An antibody Fv against the acetyltransferase YdaF

The target was the bacterial ribosomal N-acetyltransferase YdaF: MPVPVLETPQLCLYPLVPEDAPAVQALFPQWGIVRFLSDVVPWPYPADGAQRFICDVVQPDVAAGRGWYWSIRHKRQPADLIGVISLHDREDENRGFWIAPPWQRQGLATQACACVTAFWFEVLQKPRLRVYKAIDNVASVKISEHSGMRQIGMTDKRYVSGVLPTQVWEITREEWMQLH

The starting Fv was: VH: QVQLQQSDAELVKPGASVKISCKASGYQFTFKLMHWVKQKPEQGLEWIGYILPYNGNTKYNEKFKGKATLTADKSSSTAYMQLNSLTSEDSAVYFCKMRRPHYWGQGTTLTVSS VL: DIVMTQSQKFMSTSLGNRVSVTCKASQNIKKGVAWFQQKPGQSPKTLIYSASKRHSGVPDRFTGSGSGTDFTLTINNVQSEDLAEYFCQQKLNDQLTFGGGTKLEIK

The two are predicted to dock like this:
């Protein structure tokens, strides 16, 4: 099934498409965005990194039904991509996102996460959602806490910034359903 | 803001079929479960099932499998319930119900008269 | 299957009193309960969700409490317009299972 357009009070989430590659290329290669992302992100970021990501990772995942990827856009400026949010049908690390620095700390990540999490549990009817959060990524940890997720463990994970202690957060469909 | 407008009361003969509609407005109809509930006079509420308009997936209470068929039309934001092989036991008020947020349709009275 | 039980089918009270409607789940449903009011001839209206959260527009004299298996809807300062039937419903999963209802009568 195609990735749908989703809406929040302030955001539109449009399917991430190859035409978004220039906007992603312009915004994503910033230390403040990538330092808490998986070390599978190449650093320094290649000049064609966004195009290769969308064409070689996003499109195959979507076609196989393994992933869902959205551009994040503010309703006041819907032509401007301000971030990406994604869902992944796998055992762990089921949701990932980034927002460009000028748009951070305005509750937008919380809205986007809540929106795709509802899609995950109600539309895709997945049994659980797990995310990994570096301890030092305080803003992302707060999103997990405020969404009713439980910390179920700790691990070490390799990020662009190095190996960091990482919390594992989970919410089951049943827990989500009772809260929503 | 959210509204669930159901079709008018029906008077039908035993053995017939009926299709009850529920038109939704004020939210993204496609991505929310739409439930159906039966209420007979002086009796409790019975869950019939739900449909997810996004993909047409349904889940039914075992008691209503074969009796009820749930469909949805995304373009008109309308959910439908068809009830087959009607008997007097199917005479009831039927509600559509949105689970999140919690809203109820006004109900559709079905009378199956011999 | 989760079974929701409202052991009292009827309750009588006077204006201004406090009344409590109880609901028991057959298994631990955490806070996954909602409460509905149905006045004669009307569709149900939502009062409480997530055990204790009041739906928009519901007077504060309606409160919900409990977790696990035992849940209570409390109506303080009962008014004449509170003449209705009250139902609990489990919300732990994607099915809707209702209690049998409790009719509140005003003396």
């Amino acid at each position: 099934m195609p990735v749908p357009v989703l809406e929040t009070p302030q955001l539109c989430l449009y399917p991430l498409v190859p035409e978004d590659a220039p906007a992603v290329q312009a915004l994503f290669p910033q230390w403040g965005i990538v330092r808490f992302l998986s070390d599978v992100v190449p650093w320094p970021y290649p000049a064609d990194g966004a195009q290769r990501f969308i064409c070689d990772v996003v499109q195959p995942d979507v076609a196989a039904g393994r992933g869902w990827y959205w551009s994040i856009r503010h309703k006041r400026q819907p032509a401007d991509l301000i971030g990406v949010i994604s869902l992944h049908d796998r055992e762990d690390e089921n949701r990932g996102f980034w927002i460009a620095p000028p748009w951070q700390r305005q509750g937008l990540a919380t809205q986007a996460c809540a929106c795709v999490t509802a899609f995950w549990f109600e539309v895709l009817q997945k049994p659980r959602l797990r995310v990994y959060k570096a301890i030092d990524n305080v803003a992302s940890v707060k999103i997990s806490e405020h969404s009713g997720m439980r910390q179920i463990g700790m691990t070490d994970k390799r990020y662009v910034s190095g190996v960091l202690p990482t919390q594992v957060w989970e919410i089951t469909r049943e827990e989500w359903m009772q809260l929503h | 803001q959210v509204q669930l407008q159901q079709s008018d009361a029906e008077l039908v003969k035993p053995g017939a079929s009926v299709k009850i509609s529920c038109k939704a407005s004020g939210y993204q109809f496609t991505f929310k479960l739409m439930h159906w509930v039966k209420q007979k006079p002086e009796q409790g509420l019975e869950w019939i099932g739900y449909i997810l308009p996004y993909n047409g997936n349904t889940k039914y209470n075992e008691k209503f499998k074969g009796k009820a068929t749930l469909t949805a039309d995304k373009s008109s934001s309308t959910a439908y319930m068809q009830l087959n092989s009607l008997t007097s036991e199917d005479s009831a008020v039927y509600f559509c119900k949105m689970r999140r947020p919690h809203y109820w349709g006004q109900g559709t009275t079905l009378t199956v008269s011999s | 299957d989760i079974v929701m039980t409202q052991s009292q089918k009827f309750m009588s009270t006077s204006l201004g009193n406090r009344v409590s409607v109880t609901c028991k789940a057959s298994q631990n449903i955490k806070k996954g309960v909602a409460w509905f009011q149905q006045k004669p001839g009307q569709s149900p209206k939502t009062l409480i969700y997530s055990a204790s959260k009041r739906h928009s527009g519901v007077p504060d004299r309606f409160t919900g409490s409990g977790s696990g298996t035992d849940f209570t809807l409390t109506i303080n300062n009962v008014q004449s317009e509170d003449l209705a039937e009250y139902f609990c419903q489990q919300k732990l999963n994607d099915q809707l299972t209702f209690g049998g209802g409790t009719k509140l009568e005003i003396k």

The site combined a helical stretch from C115 to L124, the adjoining Q125, the C-terminal helix and tail from R173 to H180, the N-terminal loop, and W68 on a strand. Antibody residues are marked heavy or light and numbered sequentially along each chain; unmarked residues are the target's. All structures and binding effects here are model predictions, not experimental findings.

The first mutant combined heavy Q28Y and Y54F with light K91Y and L92Y. The starting Fv had no reliable placement on the target, so the old residues had no assignable partners. The predicted verdict was detrimental. The mutant could not be placed either, leaving no contacts to explain the loss.

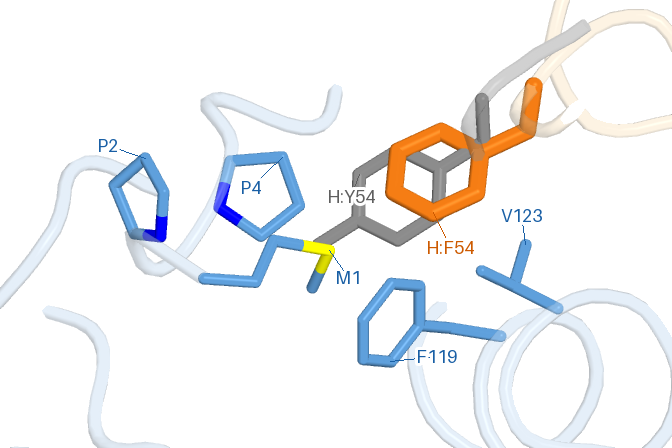
Heavy Y54F near M1, P2, P4, F119 and V123, with the old side chain gray, the new one orange and target residues blue. Throughout, dashed lines are the polar contacts of just the one model drawn; the description keeps to bonds found in a majority of the models.

Heavy Y54I exchanged the same CDR-H2 tyrosine for a branched aliphatic side chain. It was predicted to bind about as favorably as the start, which remained the working design. With the complex still undefined, this said little about the position.

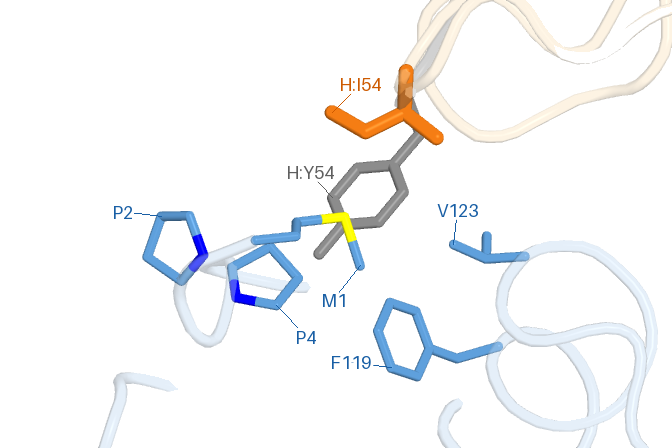
Heavy Y54I near M1, P2, P4, F119 and V123.

Heavy L33P replaced a CDR-H1 leucine, again with no known partners. It seemed to leave predicted affinity far higher, and became the working design. The Fv now had a defined placement, although the proline made no lasting contact. Proline restricts the backbone, so it may have helped by shaping the loop.

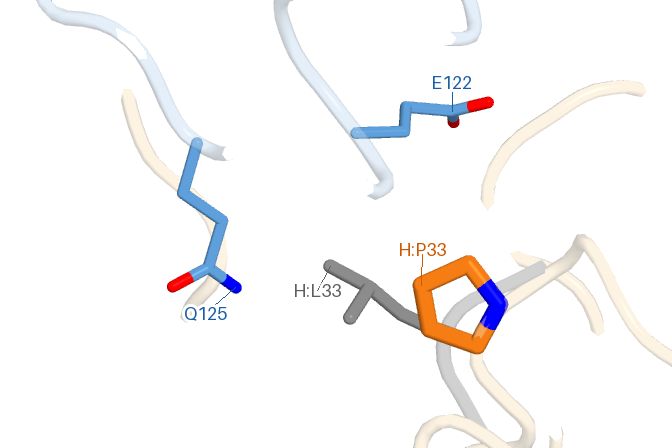
Heavy L33P near E122 and Q125.

Heavy R99H changed a CDR-H3 arginine that lay against M177 and hydrogen-bonded to the backbone of M177 and H180. Computed binding fell sharply, and the placement became uncertain again. Histidine, shorter and mostly neutral, probably could not reproduce arginine's reach and hydrogen bonding.

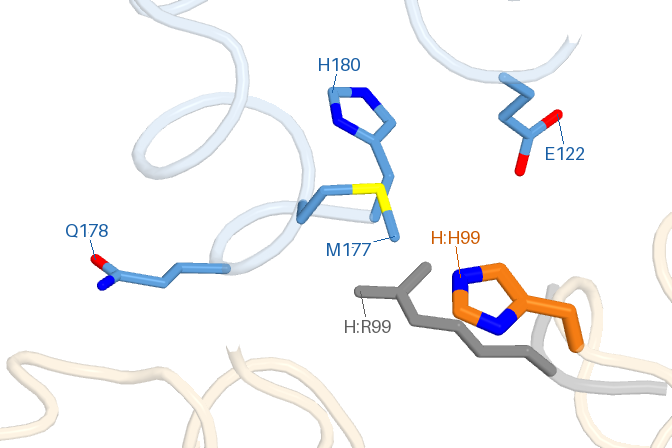
Heavy R99H near E122, M177, Q178 and H180.

Heavy Q28T, K32Y and R100Y came together. Heavy Q28 had rested on L6 and E7 and bonded to the backbone of V5 and E7. Heavy K32 and R100 had both formed salt bridges with E122, the arginine also touching W176 and H180. The mutant was predicted to be beneficial and became the working design.

Heavy T28 only grazed the target, but heavy Y32 lay against E122 and V123, and heavy Y100 covered A118, E122, W176 and H180. Heavy R99 took over the pairing with E122. One charged partner surrounded by rings may suit that glutamate better than crowded positive charges, though no replacement was tested alone.

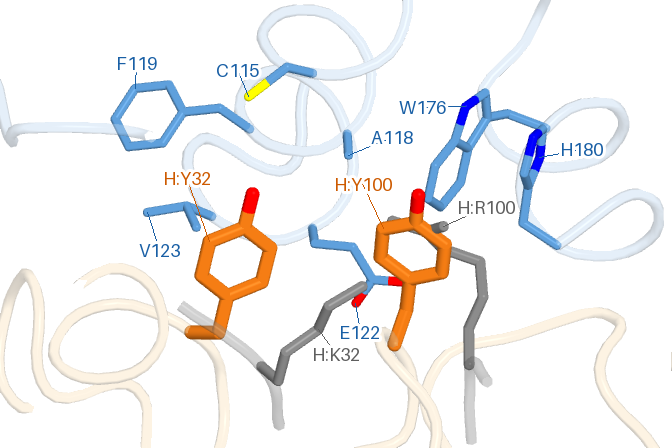
Heavy R100Y and K32Y near A118, E122, V123, W176 and H180.

Heavy F31W was combined with light L92F and D94Y. Heavy F31 had rested on P4, light L92 on E174 and Q178, and light D94 had brushed R173 and M177. The modelled complex was far less favorable than the working design's. Heavy W31 reached M1 and P2 as well, and light Y94 bonded to the F121 backbone, but light F92 lost Q178, heavy Y50 its bond to Q125, and heavy L52 its contact with V123. The added bulk may have shifted the Fv out of register.

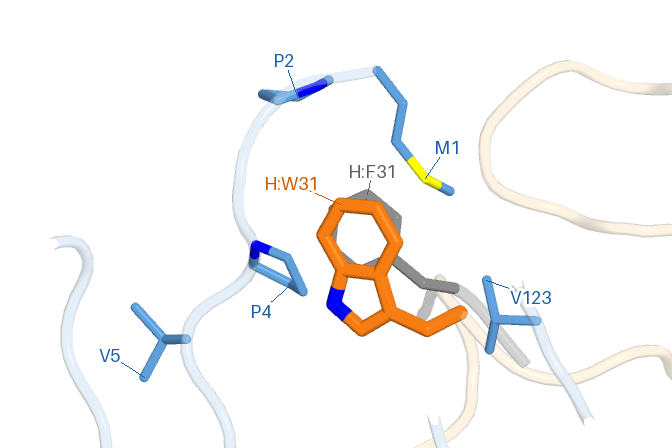
Heavy F31W near M1, P2, P4, V5 and V123.

Light K91Y, on its own, replaced a CDR-L3 lysine that made a main-chain hydrogen bond with Q178 and also bonded to the H180 backbone. Predicted affinity appeared much lower. The tyrosine leaned on H180 but kept neither bond, and heavy Y54 lost L124. In this background, the ring and a new bond from heavy H102 to H180 apparently did not compensate.

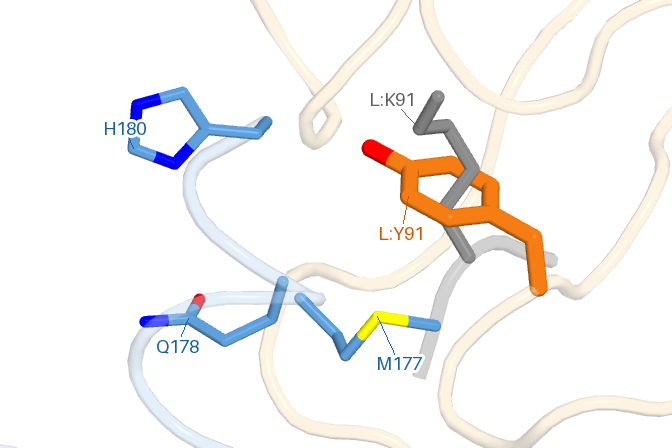
Light K91Y near M177, Q178 and H180.

Heavy H102Q came with light I29H, Y49I and S50L. Heavy H102 and light I29 had made only glancing contact, with H180 and Q178 respectively. Light Y49, in the framework, had lain against H180, while light S50 touched L179 and bonded to the Q178 backbone. Computed binding dropped steeply, with no dependable placement left. Losing a ring and a small polar side chain beside the target's tail is a plausible cause, but the four effects could not be separated.

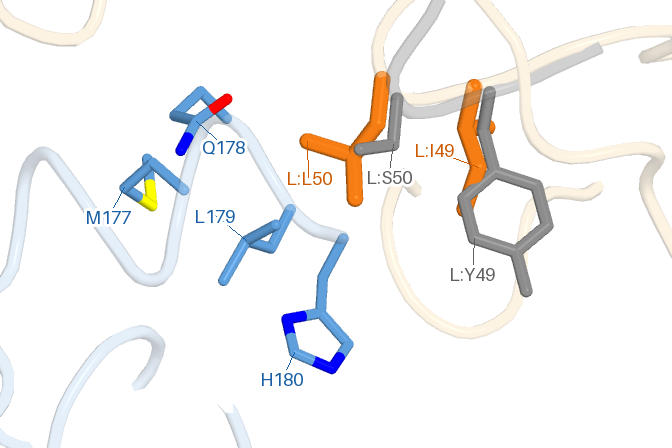
Light S50L and Y49I, overlaid on the earlier design's pose, near M177, Q178, L179 and H180.

Heavy F31Y, Y50I and Y54R altered the P4 contact, the hydrogen bond to Q125, and a tyrosine with many partners. Heavy Y54 had nestled among M1, F119, V123 and L124, bonding to W68 and the P2 backbone. The predicted effect was strongly detrimental, and the complex lost definition. Arginine probably suited that hydrophobic pocket poorly, and isoleucine had no hydroxyl to offer Q125.

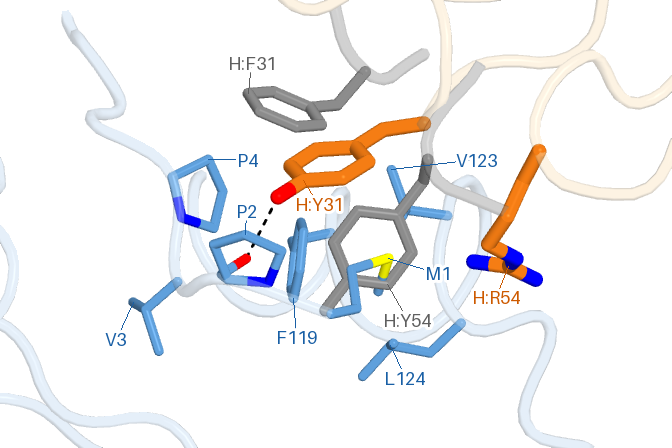
Heavy F31Y and Y54R near M1, P2, P4, F119, V123 and L124.

Heavy Y27V, F31Y and Y100E replaced, respectively, a residue without a stable partner, the ring on P4, and the ring spanning A118, E122, W176 and H180. This mutant was computed to bind about as well as the working design, which was retained. Heavy Y31 added P2, and heavy E100 kept every partner but A118. Tolerance of an acid beside E122 suggests that position 100 is permissive, unless the other replacements masked a cost. It also makes heavy F31Y an unlikely culprit in the preceding mutant.

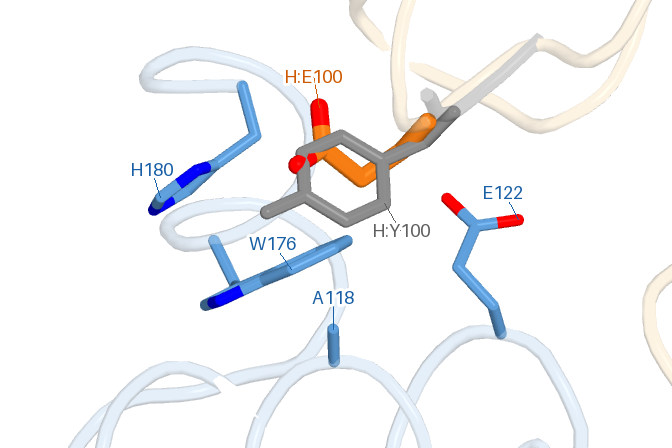
Heavy Y100E near A118, E122, W176 and H180.

Heavy Y54L and Y100R, with light S50A, changed the pocket tyrosine, the ring over W176 and the serine bonded to Q178. These seemed to leave predicted affinity far lower. Heavy L54 kept only M1 and V123, and light A50 touched L179 without the hydrogen bond. Heavy R100 regained its salt bridge to E122, while light K30 lost one to E174. An underfilled pocket and missing hydroxyls probably contributed.

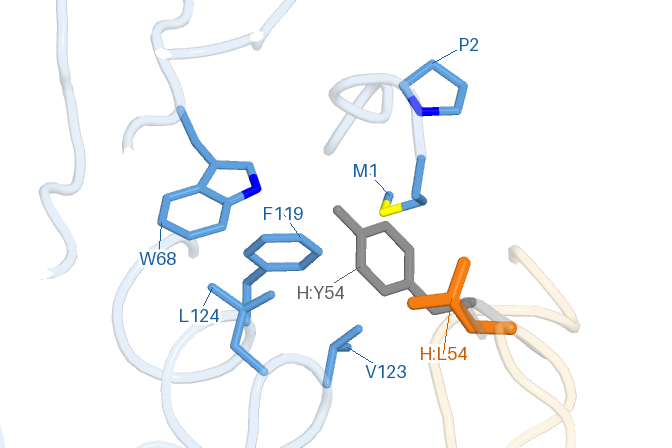
Heavy Y54L near M1, P2, W68, F119, V123 and L124.

Heavy F31R, Y32N and R99W replaced the rings on P4 and on E122 and V123, along with the arginine linking E122 to M177. Computed binding decreased greatly, and no reliable complex emerged. Nonpolar contact and charge pairing had been removed together, so either could be responsible, though heavy R99H had already suggested that the arginine mattered.

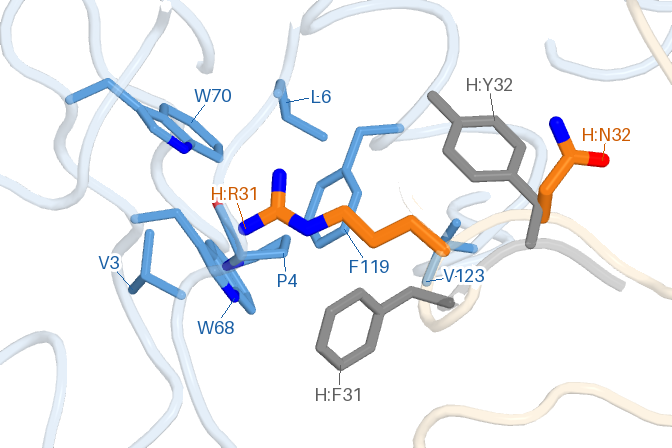
Heavy F31R and Y32N, overlaid on the earlier design's pose, near P4, L6, W68, F119 and V123.

Heavy T28L, Y32E and Y100R changed a threonine that skimmed V5 and L6 and the two tyrosines flanking E122. The predicted verdict was heavily unfavorable. Heavy L28 scarcely reached E7, heavy E32 sat close to the like charge of E122, and heavy R100 touched only W176 and H180. Heavy Y54 also slipped off F119 and L124. Repulsion at position 32, with no salt bridge from heavy R100 to offset it, is a reasonable inference.

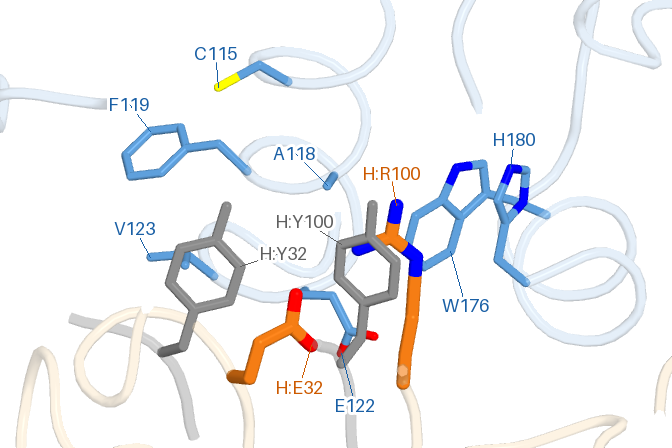
Heavy Y100R and Y32E near A118, E122, V123, W176 and H180.

Heavy F29L, L52S and T58A were combined with light K91Y. Heavy F29 and T58 had no persistent partners, heavy L52 touched V123, and light K91 bonded to the backbone of Q178 and H180. The mutant was predicted to bind more favorably and became the working design.

None of the new heavy side chains held a contact. Light Y91 again leaned on H180 and heavy H102 bonded to its backbone, while light K53 gained a bond to the L179 backbone and light K30 touched Q178. Since light K91Y alone had been strongly unfavorable, the smaller heavy side chains presumably helped indirectly, perhaps by letting the loops resettle. The contacts do not show how.

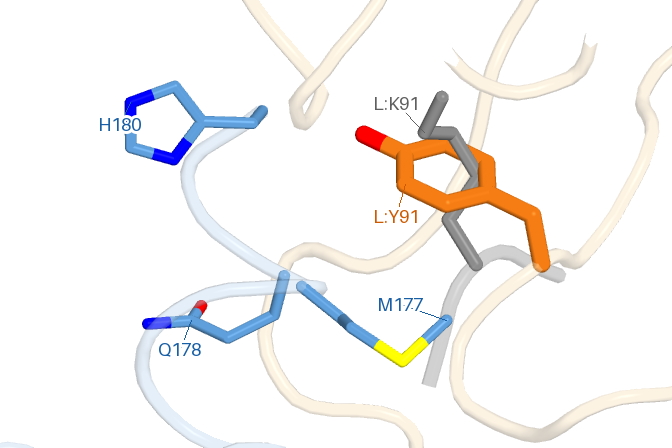
Light K91Y near M177, Q178 and H180.

This was the best design overall, with a confidently modelled interface and predicted binding far better than the start's. It carried heavy Q28T, F29L, K32Y, L33P, L52S, T58A and R100Y, and light K91Y.

Its sequence was: VH: QVQLQQSDAELVKPGASVKISCKASGYTLTFYPMHWVKQKPEQGLEWIGYISPYNGNAKYNEKFKGKATLTADKSSSTAYMQLNSLTSEDSAVYFCKMRYPHYWGQGTTLTVSS VL: DIVMTQSQKFMSTSLGNRVSVTCKASQNIKKGVAWFQQKPGQSPKTLIYSASKRHSGVPDRFTGSGSGTDFTLTINNVQSEDLAEYFCQQYLNDQLTFGGGTKLEIK

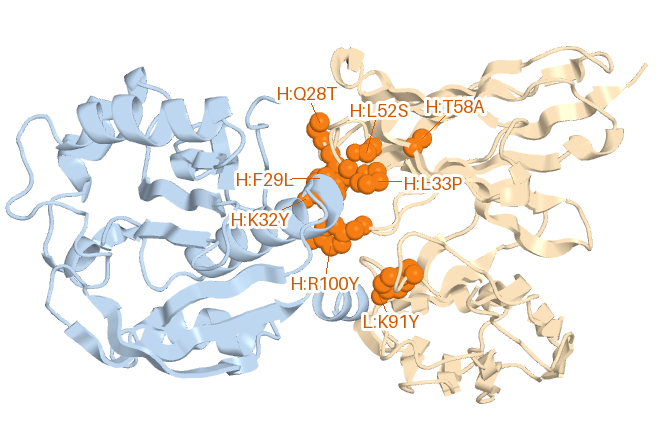
The whole final complex, with the target pale blue, the Fv pale orange and side chains differing from the start as orange spheres.

For this target, the predictions favor proline at heavy 33, probably for loop shape, and arginine at heavy 99, linking E122 to the C-terminal tail. They favor tyrosine at heavy 54, filling the pocket of M1, F119, V123 and L124 and bonding to W68, and rings at heavy 31 and 32 over P4, A118 and V123. Heavy Y100 covers W176 and H180 but looks less essential, and heavy Y50 supplies a hydroxyl to Q125.

On the light chain, they favor a small polar residue at 50 for the backbone of Q178 and L179, a ring at 49 against H180, and the charge pairs of light K30 with E174 and light D94 with R173. Tyrosine at light 91 was favored only alongside the smaller heavy residues at 29, 52 and 58. The predictions argue against replacing heavy R99 and, from combined mutants only, against an acid at heavy 32, leucine or arginine at heavy 54, and adding bulk at heavy 31 and light 92 and 94 together.